# A three-helix minibinder against a Pseudomonas VgrG/Pvc8 protein

Target, a contractile injection system protein of the VgrG/Pvc8 family, possibly a single domain: MPSQSELRYSFQPLVGKAAFEVVSFSLVEAVSQPFTLTLELVSYQSDIDFAQLLDQPVLFTVWRGERPLRYVHGLVSSFSQDETGFHRTRYKALVEPQLARAKLRSNWRIFQQKTVPQILELMLKRQGITQYEIGSVLDHQVREFCVQAGETDLDFLARLAAEADKTYRSAVHPKL

Starting binder, 69 residues: SKKEQDEYGDEIASFYFDVYADELAKKDPELLQEAMEEMKKILKEYEETGKAEKFQKNLLRLFKELLDR

This is the structural model for those sequences.
Amino acid sequence: MPSQSELRYSFQPLVGKAAFEVVSFSLVEAVSQPFTLTLELVSYQSDIDFAQLLDQPVLFTVWRGERPLRYVHGLVSSFSQDETGFHRTRYKALVEPQLARAKLRSNWRIFQQKTVPQILELMLKRQGITQYEIGSVLDHQVREFCVQAGETDLDFLARLAAEADKTYRSAVHPKL
Amino acid sequence: SKKEQDEYGDEIASFYFDVYADELAKKDPELLQEAMEEMKKILKEYEETGKAEKFQKNLLRLFKELLDR
């Protein structure tokens, strides 16, 4: 299909079987504040189990044709049923980013086509660490598919650093 | 752009993976291994086609099917 120039939206719960269409949304972002996403939704289902949505992950996407112009994921922190229409029921949802639990929570992530320094930088930025120095290394192999496999961010970073250190005696340690 | 496509792919795949991986591992570690292999194929297809909505649908279908086993 050729791409369309009109915007359309999707709201996808990852848990449960509820299906929604987006009527409207408001996304509020600030430089120093977590985002807040408020949505008006409709569904053919009139008796949705709120327990399958509250505190559960969702993905919201703004589309132009097949291109995802914006995408936001988080947890449903509020969900309510409004009026029931002729064939569909209206709902309101509040979505907020999953608040950081302890930085030591275990995570599952994939990184494609990244070197160890690139992965380290991405992980440090996610932790809000901006003052750091990654040593210059002579040869960091590009990893086509690297997995953080149910391990804490700290354990994952330590494992990657140890793997990189094994390939040469270099840059970080001898330089000290 | 290619950079934006790669960032979207990694972010969305990681999000889906993080949502379901623990449950898969508890159910059967072999399902988790299968999920990783299938995610590689889904990511490659997205890289080649640029069809981001199909990519999201394929990820959702993958994990829902594996959890139903």

The site includes the target's strand residues Pro57, Val58, Leu59, Trp63, Pro68, Tyr71 and His73, and a loop bearing Leu14. The starting binder also reaches the target's Trp108 and Ile110. Structures and outcomes alike are computed, with each swap judged from a model of the complex and never measured. Every variant alters the best design so far and is compared with it.

## The Leu14 loop and the Ile110 flank

The first variant has phenylalanine in place of Tyr16 and arginine in place of Lys64, and it outperforms the start in silico. On helix 1, Phe16 packs against the target's Leu14 and Leu59 as tyrosine does. On helix 3, Arg64 keeps a hydrogen bond to the target backbone at Gly16 and trades the one at Leu14 for Pro13. Neither swap can be credited alone, and both are carried forward.

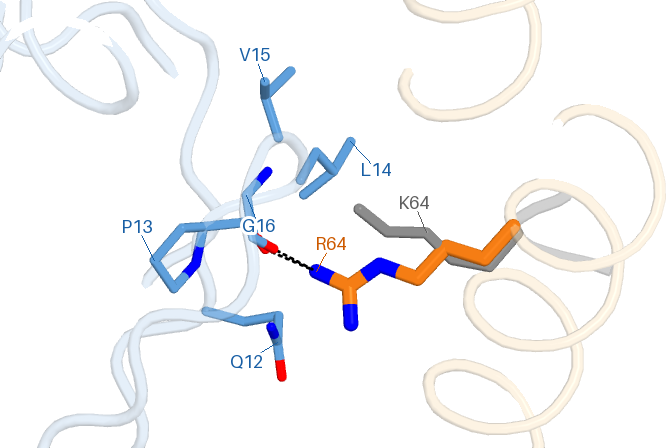
Arginine (orange) in place of binder Lys64 (gray), beside target residues Gln12 to Gly16 (blue). In every panel, a dashed line is a polar contact in that particular model; the text follows the consensus of the predictions, so the two can differ.

Tyrosine in place of Leu43, on helix 2, is expected to help and is kept. Leucine touches the target's Ile110, Gln112 and Phe145, whereas tyrosine touches only Gln112, and the binder's Asp10 loses its hydrogen bonds to that glutamine. The contacts do not explain the gain.

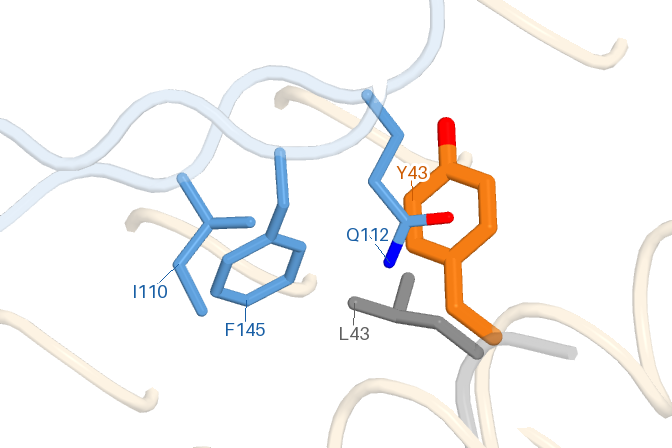
Tyrosine in place of binder Leu43, with target Ile110, Gln112 and Phe145.

With leucine in place of Phe15, the predicted effect is negative. From helix 1, the ring spans the target's Leu14, Pro57, Val58, Leu59 and His73. Leucine misses Pro57 and Val58, and the binder's Ile12, Phe16 and Arg64 also lose contacts. The smaller side chain probably leaves this broad, largely nonpolar patch underfilled.

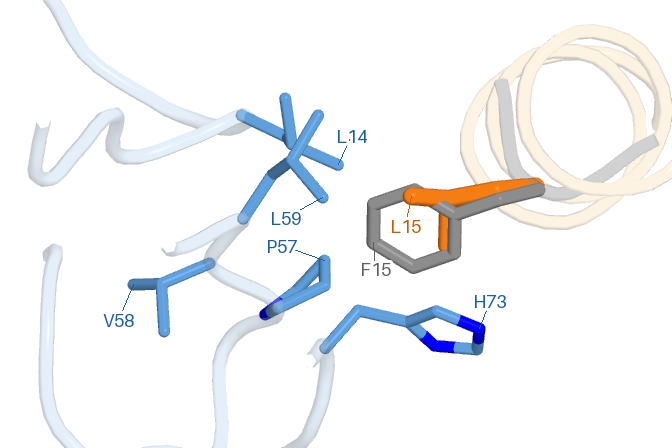
Leucine in place of binder Phe15, with target Leu14, Pro57, Val58, Leu59 and His73.

Serine in place of Met39, on helix 2, underperforms in silico. Methionine rests on the target's Ile110, while the short, polar serine makes no lasting contact. The binder's Ile12 and Phe16 also part from target Tyr71 and Leu59, respectively, so the disturbance may spread to helix 1.

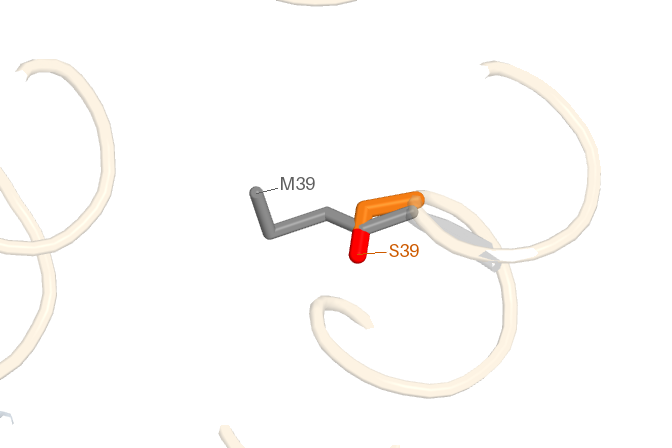
Serine in place of binder Met39, with the old binder laid onto the new pose and no target residue near enough to draw.

## Around the target's Trp108

Glutamate in place of Asp22, together with leucine in place of Met39, is expected to hurt. On helix 1, Asp22 hydrogen-bonds to the target's Trp108, which the longer glutamate only grazes. Leu39 keeps the contact with target Ile110 and adds Phe145. Either swap, or both, could be responsible.

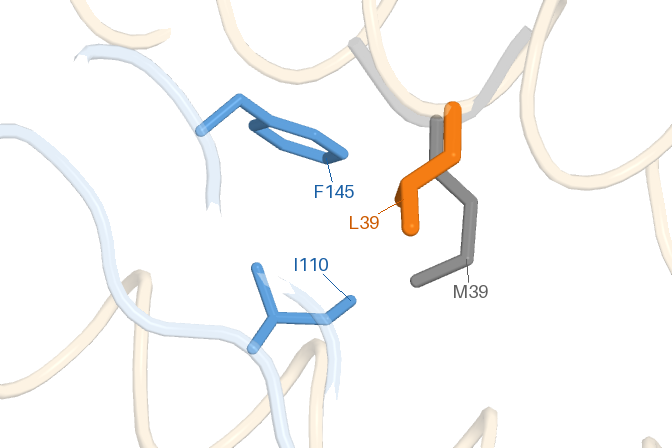
Leucine in place of binder Met39, with target Ile110 and Phe145.

Leucine in place of Asp18, on helix 1, has a roughly neutral predicted effect and is not kept. A salt bridge to the target's Arg105 gives way to packing on Trp108, and the binder's Met39 reaches target Phe145. The new nonpolar contacts may offset the lost charge pair.

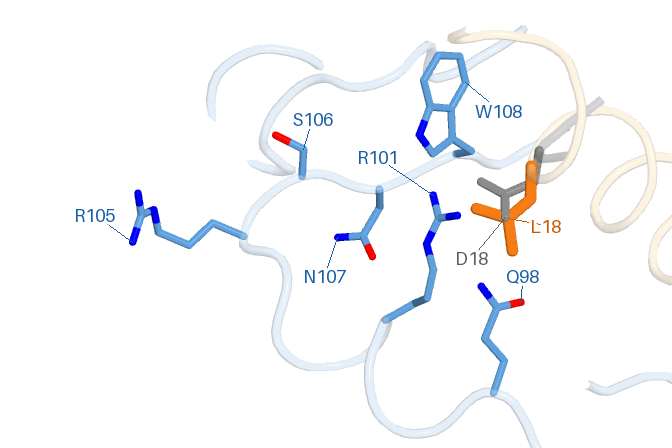
Leucine in place of binder Asp18, with target residues including Arg105 and Trp108.

For aspartate in place of both Glu7 and Phe17, the predicted effect is strongly negative. Both sit on helix 1, where Glu7 only brushes the target's Tyr71 and Phe17 lies against Trp108 and Ile110. The variant cannot be placed reliably on the target. Putting a charge on that nonpolar surface is the likelier cause, though the swaps are not tested separately.

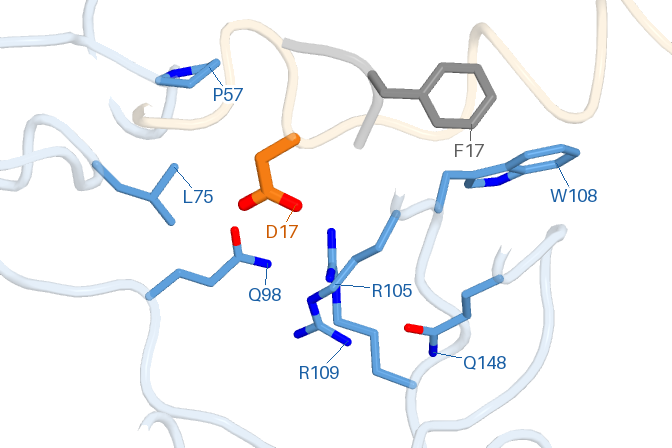
Aspartate in place of binder Phe17, with the variant laid onto the earlier pose near target Arg105, Trp108 and Arg109.

## The strand face and Gln112

Methionine in place of Phe15 underperforms in silico. Like leucine, it retains the target's Leu14, Leu59 and His73 but misses Pro57 and Val58, and the binder's Phe16 again leaves Leu59. Two nonpolar replacements losing the same contacts suggest that the ring's breadth matters.

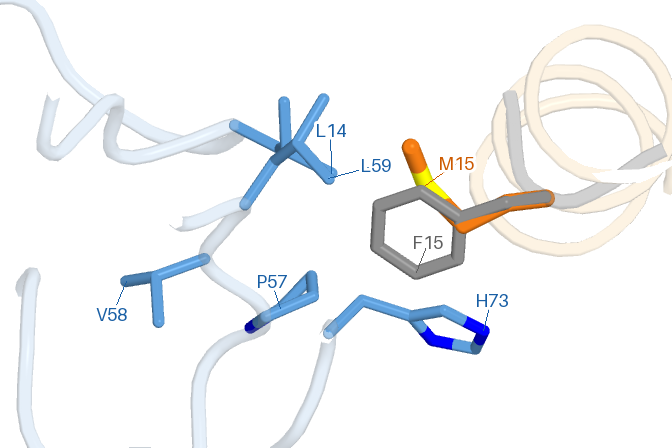
Methionine in place of binder Phe15, with target Leu14, Pro57, Val58, Leu59 and His73.

Glutamine in place of Tyr8, early in helix 1, is expected to hurt greatly. Tyrosine packs against the target's Pro68 and Tyr71. Glutamine still touches Tyr71 and hydrogen-bonds to the Pro68 backbone, but the salt bridge between binder Glu4 and target Arg67 disappears. A hydrogen bond seems a poor substitute for an aromatic face against proline.

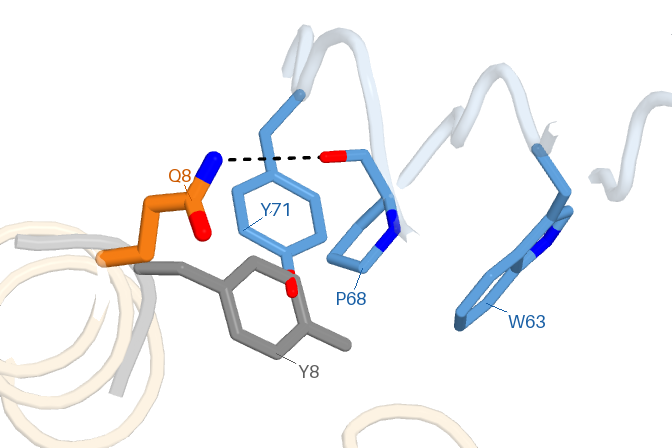
Glutamine in place of binder Tyr8, with target Trp63, Pro68 and Tyr71.

Asparagine in place of Tyr43 performs about equally in silico, so tyrosine stays. Packing on the target's Gln112 becomes a hydrogen bond to it. The earlier gain at this position therefore probably does not depend on an aromatic ring.

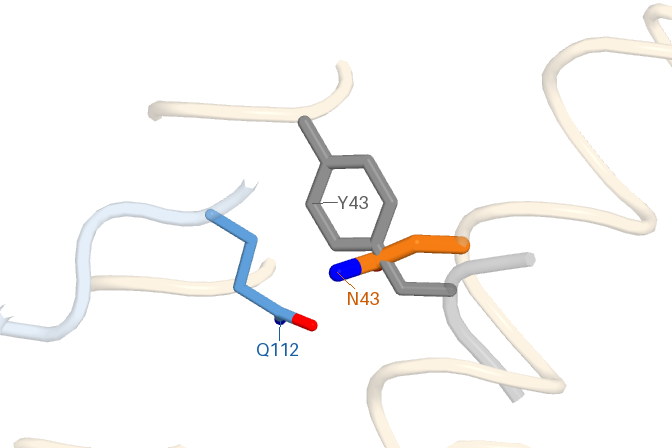
Asparagine in place of binder Tyr43, with target Gln112.

Asparagine in place of Phe16 underperforms by a wide margin in silico. Phenylalanine covers the target's Leu14 and Leu59, and with asparagine no dependable binding position emerges. Tyrosine and phenylalanine both pack here, which suggests that these leucines need a large hydrophobic partner.

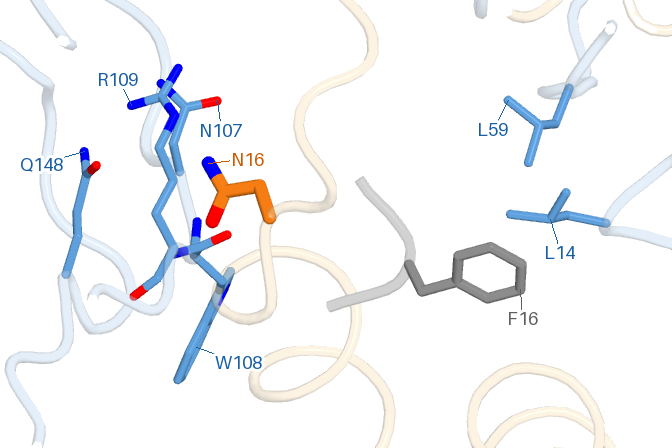
Asparagine in place of binder Phe16, with the variant laid onto the earlier pose and target residues including Leu14 and Leu59.

The predicted effect of aspartate in place of Glu53, on helix 3, is negative. Both acids form a salt bridge with the target's Arg8 and touch Trp63, but the binder's Ile12 loses target Tyr71. The shorter side chain may keep its bridge at the cost of a small displacement elsewhere.

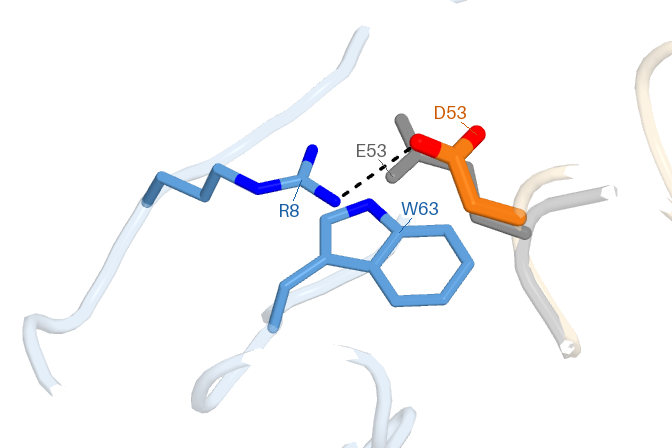
Aspartate in place of binder Glu53, with target Arg8 and Trp63.

## The end of helix 1 and helix 2

Methionine in place of Asp22 outperforms the best design so far in silico and is carried forward. The hydrogen bond to the target's Trp108 is gone, and methionine finds no stable partner. The modelled pose shifts, leaving the binder's Phe17 and Met36 against target Ile119. Any benefit may come from this rearrangement, since Met22's own contacts do not account for it.

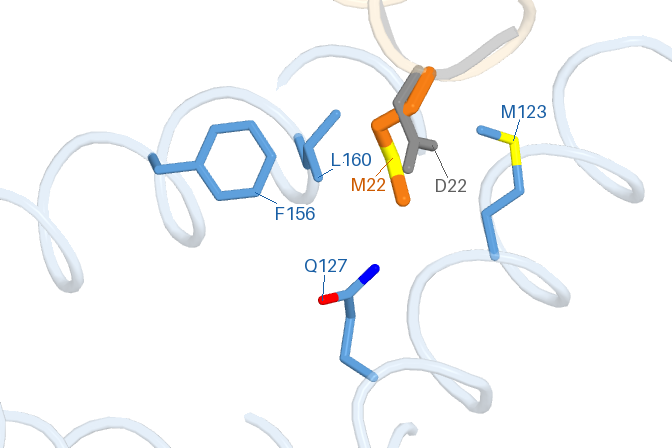
Methionine in place of binder Asp22, with the old binder laid onto the new pose near target Met123, Gln127, Phe156 and Leu160.

Aspartate in place of Lys26, on helix 1, is expected to make little difference and is not kept. The pose moves again, but neither residue holds a consistent contact with the target, which may be why reversing the charge is tolerated.

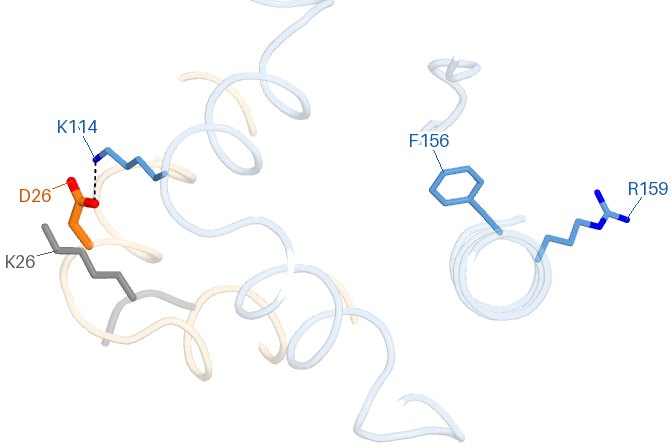
Aspartate in place of binder Lys26, with target Lys114, Phe156 and Arg159.

Aspartate in place of Leu32, on helix 2, has a large negative predicted effect. Leucine by now has no regular target partner, and aspartate merely skims the target's Trp108. The pose shifts, and binder Phe17 regains target Trp108 and Ile110 while binder Lys40 meets target Phe145. These added contacts do not explain the decline. The charge may disrupt packing between the binder's own helices.

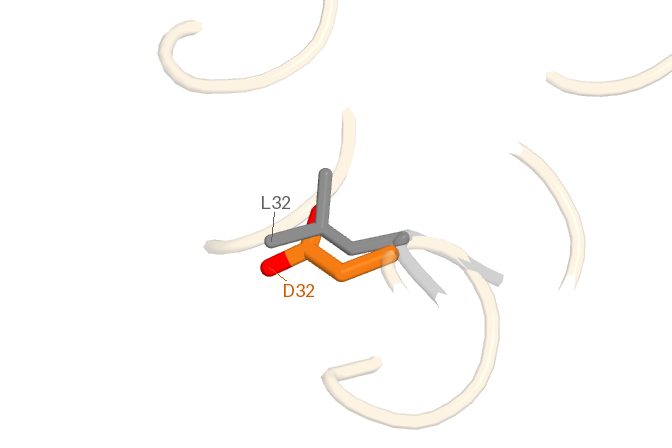
Aspartate in place of binder Leu32, with the old binder laid onto the new pose and no target residue near enough to draw.

Leucine in place of Met39, this time alone, is expected to hurt severely. Methionine no longer touches the target consistently, yet the leucine variant yields no trustworthy pose. The contacts offer no explanation, though methionine's long, unbranched chain may suit the binder's internal packing better than leucine or serine.

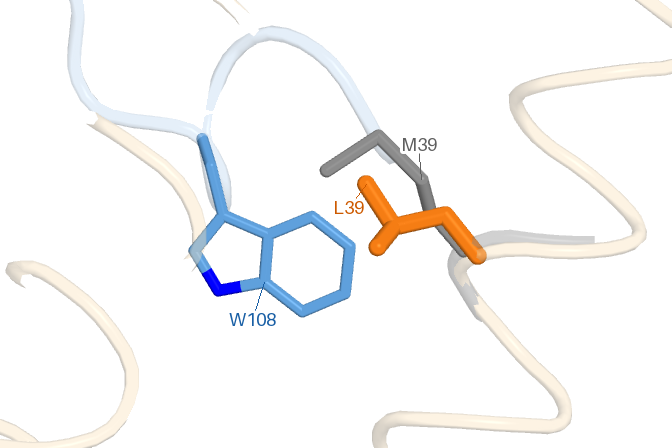
Leucine in place of binder Met39, with the variant laid onto the earlier pose near target Trp108.

## What the target asks of a binder

The best design overall carries Phe16, Met22, Tyr43 and Arg64. It far outperforms the start in silico, and its interface is modelled with confidence.

Its sequence: SKKEQDEYGDEIASFFFDVYAMELAKKDPELLQEAMEEMKKIYKEYEETGKAEKFQKNLLRLFRELLDR

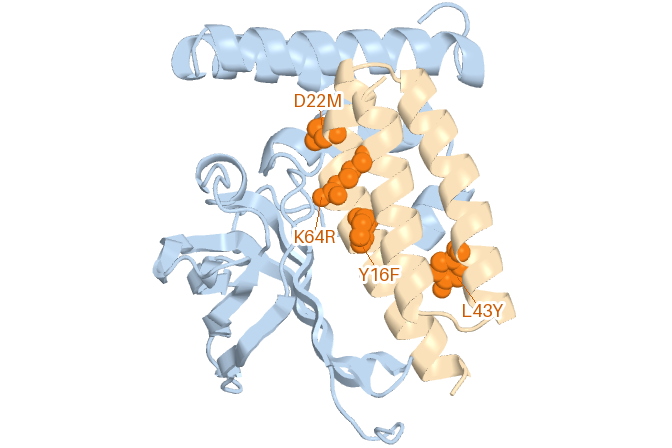
The final complex, with the target pale blue, the binder pale orange and the side chains that differ from the start as orange spheres.

The predictions favor aromatic side chains along helix 1: Tyr8 on the target's Pro68 and Tyr71, Phe15 across Leu14, Pro57, Val58 and His73, and Phe16 on Leu14. Binder Phe17, now on target Ile119, probably needs to stay nonpolar too.

Polar contacts surround this core in the model. Binder Glu53 pairs with target Arg8 and is preferred to aspartate. Binder Arg64 bonds to the target backbone at Pro13 and Gly16, though its benefit is not separated from that of Phe16. Binder Glu4, Glu11 and Gln56 meet target Arg67, His73 and Thr61, respectively, but are never varied.

Binder positions 18 and 26 tolerate the swaps tried, position 43 accepts tyrosine or asparagine, and methionine is favored at 22. The predictions argue against replacing the aromatic rings at 8, 15 and 16 with smaller or polar side chains. They also argue against putting an acid at 32 or replacing Met39, even though neither position has a lasting target contact in the final model.